Side-chain changes in a minibinder against ribosomal protein uS8m

The target was the small ribosomal subunit protein uS8m from Pseudogymnoascus.

Target sequence: MSLVNLANVCSHLQNASRARLGLTSVPASNMILSLSLSLQQSGFLRSVTRGGGQPPPVDALSTYVPEPVTQENVASRRLWLGLKYWNNAPVLSQMAMVSKPTKRIYVDATVIAKLVRGRDAGTVRGLRKPGECIFVSTDRGILEARECVERKIGGMLLCRVL

Starting binder sequence: QNLEEAEEMVRILRILIEIAKRYEGDDWAKLALRYLKRQIEKTKDPEAKRILQRLYSVVQSGREEGDKEEVLRYFKRMFRHFKFWAQ

Backbone model:
């Protein structure tokens, strides 16, 4: 179940930031890759690199070419995520699920507009902390809440990130 | 109230984004830090002052690490926050 994997990624990234890791890995999947790229675009991750069980060389992250998938390495495919800190404060400090495997929360763009303006919508608290984001699974991919409002697209609320 | 403060933050962040886009090398950070110092001194609301101080710290770190693009992404995220609050 993809939401179980996402919940594990949320916990892992929050723990990695608290431990001040510079580079960490999560299992590769299309959903986690799409979310990771959206996190990078929003400025929460320094880098997103597809790779194997070994971390890519830090000096060559931009030029790193992952090995082709083979039977020997298919189980070891990972996404390597770069974390960033400004004056010892993490750029990604909190990451938590909004939808759960047992309760998926689907919203339209009107509800998302309430959230981004700081208003609660049902059980979902509005975005009141500066820089806080919600990521949404839509039929156009994973988008940040403000992008959903601008494009007038709804979807399933995935996670809150601060 | 919070609408007037959100509009002021939008204005400040728009200026910071333009500085980051227009100036290269060390100049973007020098101008941004000087501008933020003045805004921090003028701001009376403690929450707004705290946000401006965070922005100042982010620019300092980005200057030291050469991470202007990461700072610009942070400015844009904060800009979107206040822009939607001001509507």

All structures and binding outcomes described here were computed, and none was confirmed by experiment.

1. The first mutant carried Arg77Ala, in binder helix 4. The arginine had hydrogen-bonded to the backbone of target Ser42 and Gly131 and lain against Phe44 and Cys133. Computed binding fell sharply, and the starting design was kept. No reliable bound arrangement emerged, suggesting that the interface depended on this long hydrogen-bond donor.

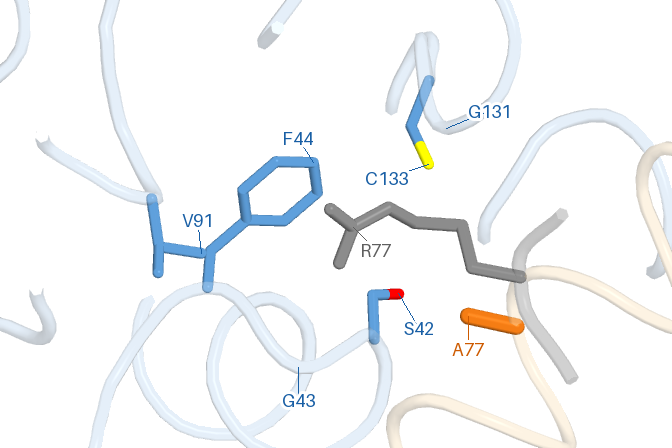
Arg77Ala near target Ser42, Phe44, Gly131 and Cys133, with the old side chain gray, the new one orange and target residues blue. Throughout, dashed lines are the polar contacts of just the one model drawn; the text follows the consensus of the predictions, so the two can differ.

2. Glu65Asp shortened a helix 3 residue that formed a salt bridge with target Lys84. The predicted effect was neutral, and the change was not adopted. Aspartate made the same bridge, so either length of acid apparently sufficed.

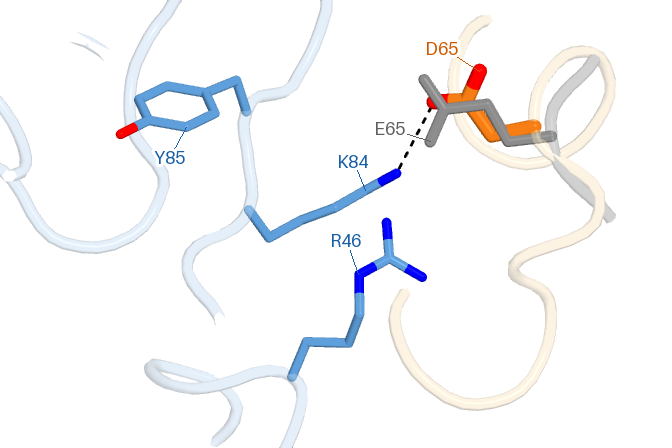
Glu65Asp beside target Arg46, Lys84 and Tyr85.

3. Gly66Lys and His81Trp were introduced together. The loop glycine had no persistent target contact, while the histidine, in helix 4, rested on target Pro130. Computed binding went up, making this mutant the best design so far. Lys66 also lacked steady contacts, but Trp81 spread across the target's Arg128–Glu132 loop and Arg146, and hydrogen-bonded to the Lys129 backbone. Binder Arg80 gained a salt bridge to target Glu147, although some contacts elsewhere lapsed. The larger ring is a plausible cause, but neither change was tested alone.

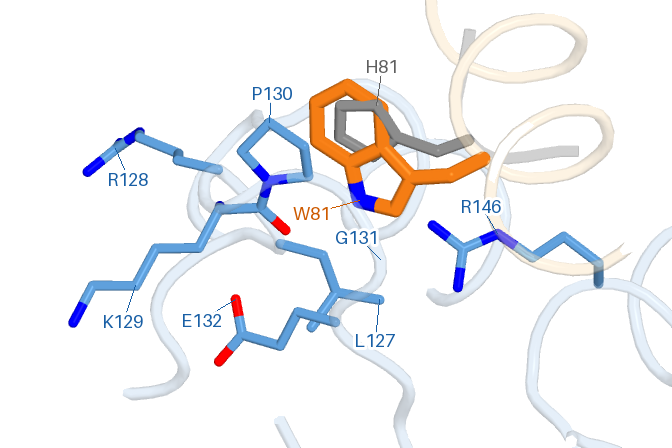
His81Trp with the target's Leu127–Glu132 loop and Arg146.

4. The next mutant combined Ser61Asn in helix 3 with Phe84Tyr in helix 4. The serine had touched target Trp86 and hydrogen-bonded to Asn87, and the phenylalanine had sat against target Val116, Arg146, Val149 and Glu150. The pair was predicted to destabilize the complex severely and was discarded. Asn61 stayed on Trp86 but lost the bonds to Asn87, while Tyr84 traded packing against Glu150 for a hydrogen bond. Either change could have been responsible.

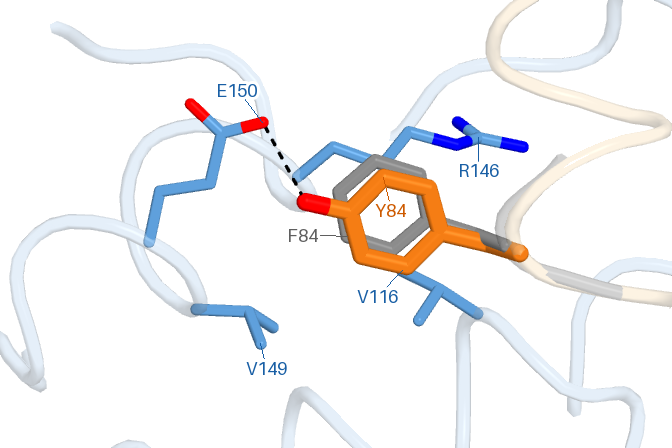
Phe84Tyr among target Val116, Arg146, Val149 and Glu150.

5. Gln1Met altered the binder's N-terminal residue, which only grazed target Arg128 and Pro130. Computed binding hardly moved, and glutamine was retained. Methionine found no lasting partner, as might be expected of a peripheral chain end.

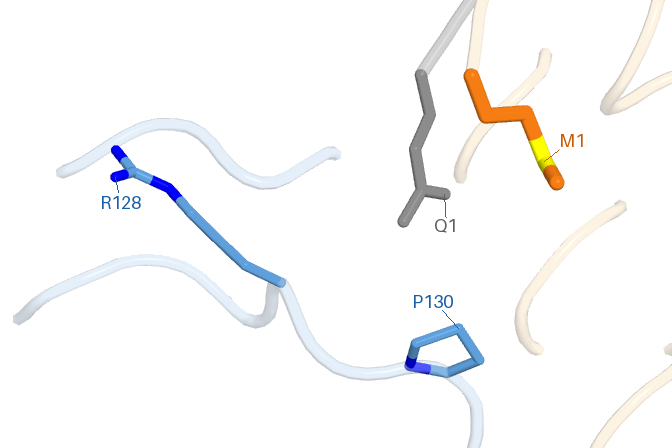
Gln1Met near target Arg128 and Pro130.

6. Trp85Ala removed a large helix 4 ring that lay over target Arg117, Gly118 and Arg128. The change was expected neither to help nor to hurt, and was not carried forward. Alanine merely brushed target Val116, so the tryptophan's contacts seemed to contribute little despite its size.

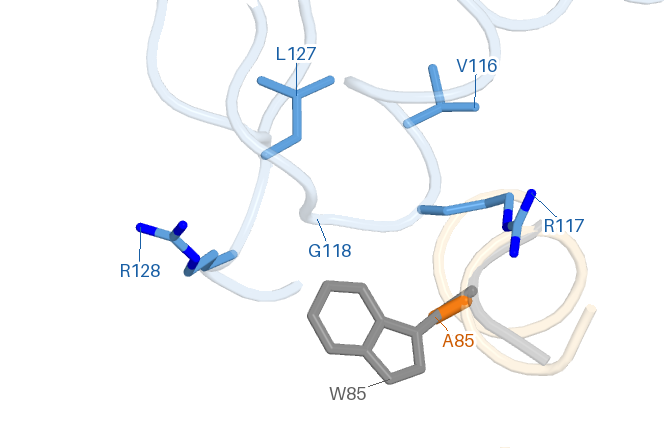
Trp85Ala beside target Val116, Arg117, Gly118 and Arg128.

7. Arg80Glu reversed a charge in helix 4, where the arginine had leaned on target Arg146 and formed salt bridges with Glu147 and Glu150. The predicted effect was negative, so arginine stayed. The bridges disappeared and the new carboxylate lay close to Glu150, probably replacing attraction with repulsion.

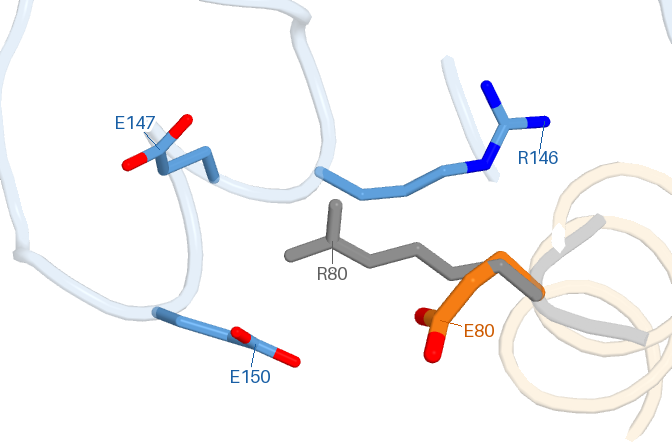
Arg80Glu facing target Arg146, Glu147 and Glu150.

8. Phe84Gly stripped away the binder side chain seated against target Val116, Arg146, Val149 and Glu150. Computed binding dropped steeply, and the mutant was set aside. Glycine made only glancing contact with target Val116 and Arg117, and binder Arg80 lost its bridge to Glu147. Uncovering the valines probably sacrificed hydrophobic packing, and glycine may also have loosened the helix.

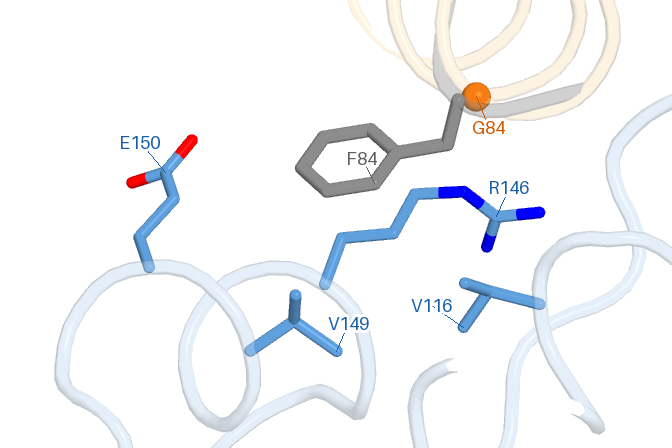
Phe84Gly with target Val116, Arg146, Val149 and Glu150.

9. Phe84Glu placed an acid at the same site, replacing the ring that covered the two target valines. This was expected to hurt binding badly and was rejected. Glutamate packed only against target Arg146, with no salt bridge. A charged group was presumably a poor match for a partly nonpolar patch bordered by Glu150.

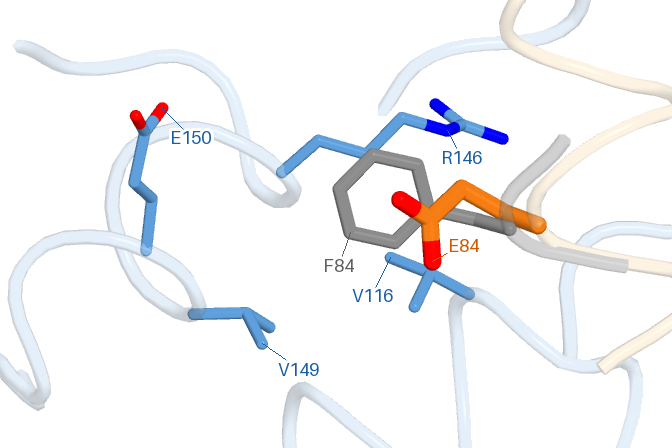
Phe84Glu with target Val116, Arg146, Val149 and Glu150.

10. Trp81Phe reduced the binder ring that spanned the target's Arg128–Glu132 loop and Arg146. Predicted binding was essentially unchanged, and tryptophan remained. Phenylalanine held on to target Arg128, Lys129 and Pro130 but gave up the other contacts, including the backbone hydrogen bond. Aromatic cover of this shorter stretch therefore appeared to be enough.

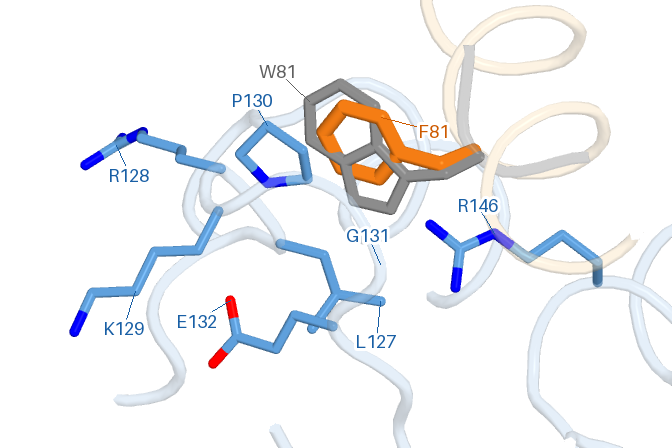
Trp81Phe against the target's Leu127–Glu132 loop and Arg146.

11. Val58Ala trimmed a helix 3 residue in contact with target Trp86. It was predicted to stabilize the complex, and the mutant became the best design so far. Alanine still touched Trp86. Binder Arg54 gained a hydrogen bond to the target Pro90 backbone and binder Glu70 a salt bridge to target Lys84, while binder Ser61 and Arg73 each lost an interaction. The smaller side chain may have let the helix settle differently, though its own contact did not explain the gain.

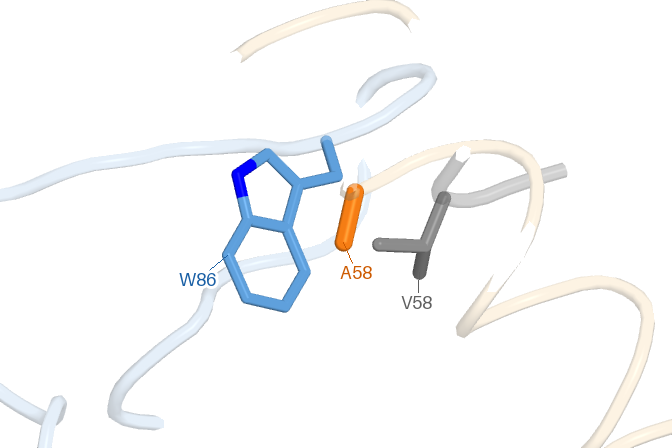
Val58Ala next to target Trp86.

12. Phe84Tyr was now made alone, adding a hydroxyl to the ring that met target Val116, Arg146, Val149 and Glu150. Computed binding went down, and phenylalanine was kept. Tyrosine again hydrogen-bonded to Glu150 while retaining the other partners, and binder Met78 lost contact with target Gly131. The new bond perhaps failed to repay the cost of partly burying a polar group. This change could thus account for some of the predicted loss in mutant 4.

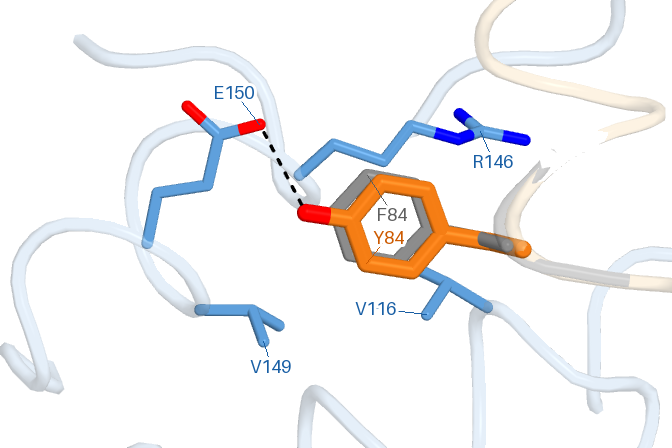
Phe84Tyr with target Val116, Arg146, Val149 and Glu150.

13. Glu70Phe replaced a helix 4 acid that lay against target Arg46 and formed a salt bridge with Lys84. The predicted effect was positive, and this mutant took over as the best design so far. The ring kept both neighbors and also reached target Gly43, Phe44, Leu45, Trp86 and Val91. Binder Asp67 formed a salt bridge with Arg46, and binder Ser57 a hydrogen bond with target Asn87. Filling this largely hydrophobic site was apparently worth more than the lost charge pair.

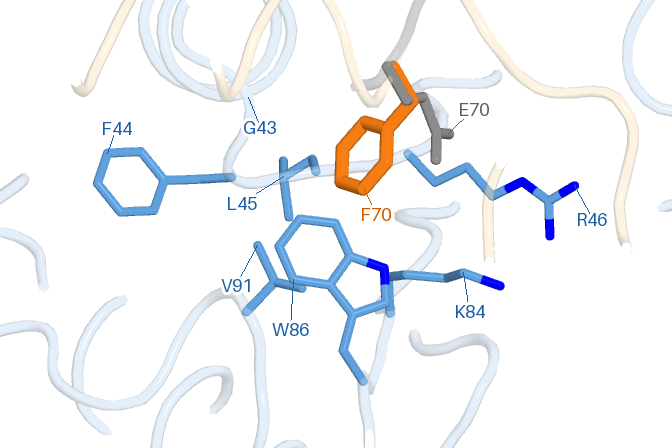
Glu70Phe among target Gly43, Phe44, Leu45, Arg46, Lys84, Trp86 and Val91.

14. Glu47Leu changed a helix 3 residue at the fringe of target Pro130. Computed binding stayed about level, and the change was dropped. Leucine made no consistent target contact, so its hydrophobic surface probably had nothing to bury against.

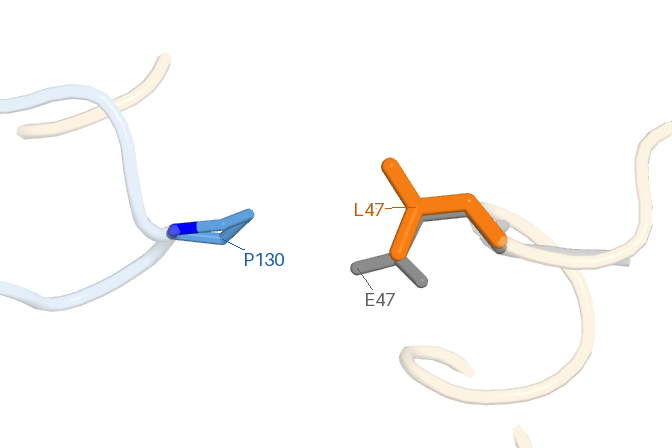
Glu47Leu near target Pro130.

15. Arg77Glu reversed the charge of the binder residue that now hydrogen-bonded to the backbone of target Ser42, Gly43 and Gly131 and touched Phe44 and Cys133. A large destabilization was predicted, and arginine was retained. As with alanine, the binder could not be placed with confidence. Neither replacement can donate side-chain hydrogen bonds to backbone carbonyls, which may explain both results.

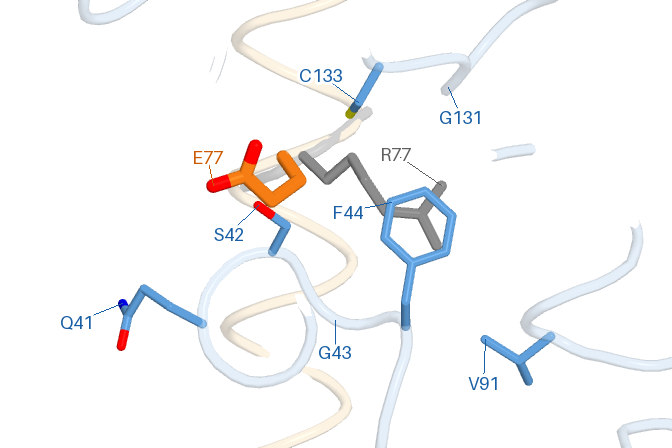
Arg77Glu, laid onto the earlier design's pose, near target Ser42, Gly43, Phe44, Gly131 and Cys133.

16. Ala58Asp was paired with Arg80Ser. The alanine had touched target Trp86, and the arginine had rested on target Arg146 while bridging to Glu147 and Glu150. Together they were expected to hurt binding greatly, and neither was kept. Asp58 remained against Trp86, but binder Tyr74 lost that contact and binder Arg54 and Ser57 lost their hydrogen bonds. Ser80 scarcely reached Arg146 and made no bridges. Both a charge pressed against an aromatic ring and the missing bridges could have contributed, in unknown proportions.

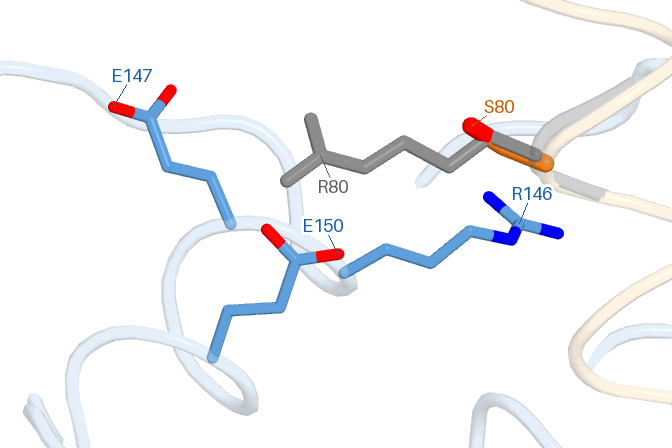
Arg80Ser facing target Arg146, Glu147 and Glu150.

17. Phe84Asn substituted a small, neutral amide for the binder ring on target Val116, Arg146, Val149 and Glu150. Computed binding declined, and the change was rejected. Asparagine touched only Arg146, leaving the valines uncovered. Taken with glycine, glutamate and tyrosine, this suggested that the site preferred a side chain both large and nonpolar.

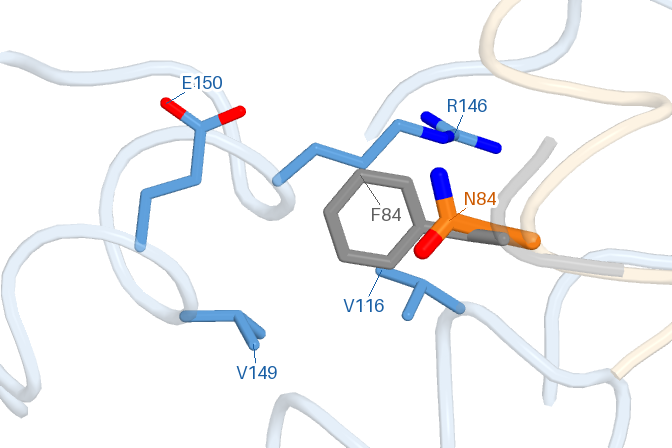
Phe84Asn with target Val116, Arg146, Val149 and Glu150.

The best design overall was mutant 13, which carried Val58Ala, Gly66Lys, Glu70Phe and His81Trp. Its interface was modelled with confidence, and its computed binding was far above that of the starting design.

Final binder sequence: QNLEEAEEMVRILRILIEIAKRYEGDDWAKLALRYLKRQIEKTKDPEAKRILQRLYSAVQSGREEKDKEFVLRYFKRMFRWFKFWAQ

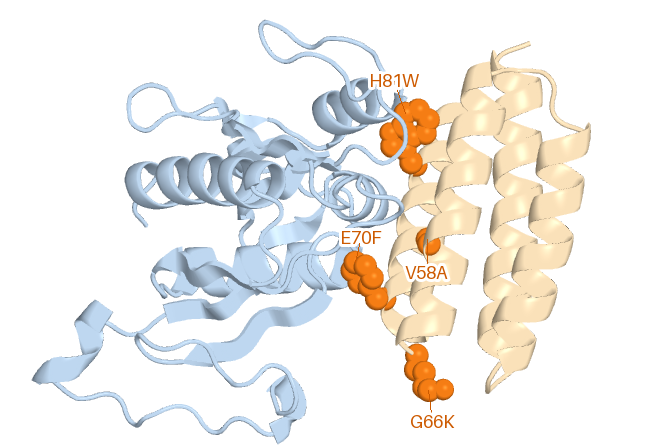
The whole final complex, with the target pale blue, the binder pale orange and side chains that differ from the start as orange spheres.

For this target, the predictions favored an interface carried mainly by binder helix 4. They called for arginine at position 77 to bond with the target backbone at Ser42, Gly43 and Gly131, and for phenylalanine at 84 to cover target Val116 and Val149. They also favored phenylalanine at binder position 70, in the site lined by target Phe44, Leu45, Trp86 and Val91, and a positive charge at 80, opposite target Glu147 and Glu150. At binder position 81, tryptophan and phenylalanine served about equally over the target's Pro130 loop. In helix 3, alanine was preferred to valine at 58, against target Trp86, and either acid at 65 could pair with target Lys84.

The changes made at binder positions 1, 47 and 85 had little predicted effect. The predictions argued against replacing Arg77, placing an acid at 80, and shrinking Phe84 or making it more polar. Asparagine at 61, aspartate at 58 and serine at 80 also warranted caution, although each was seen only alongside another change.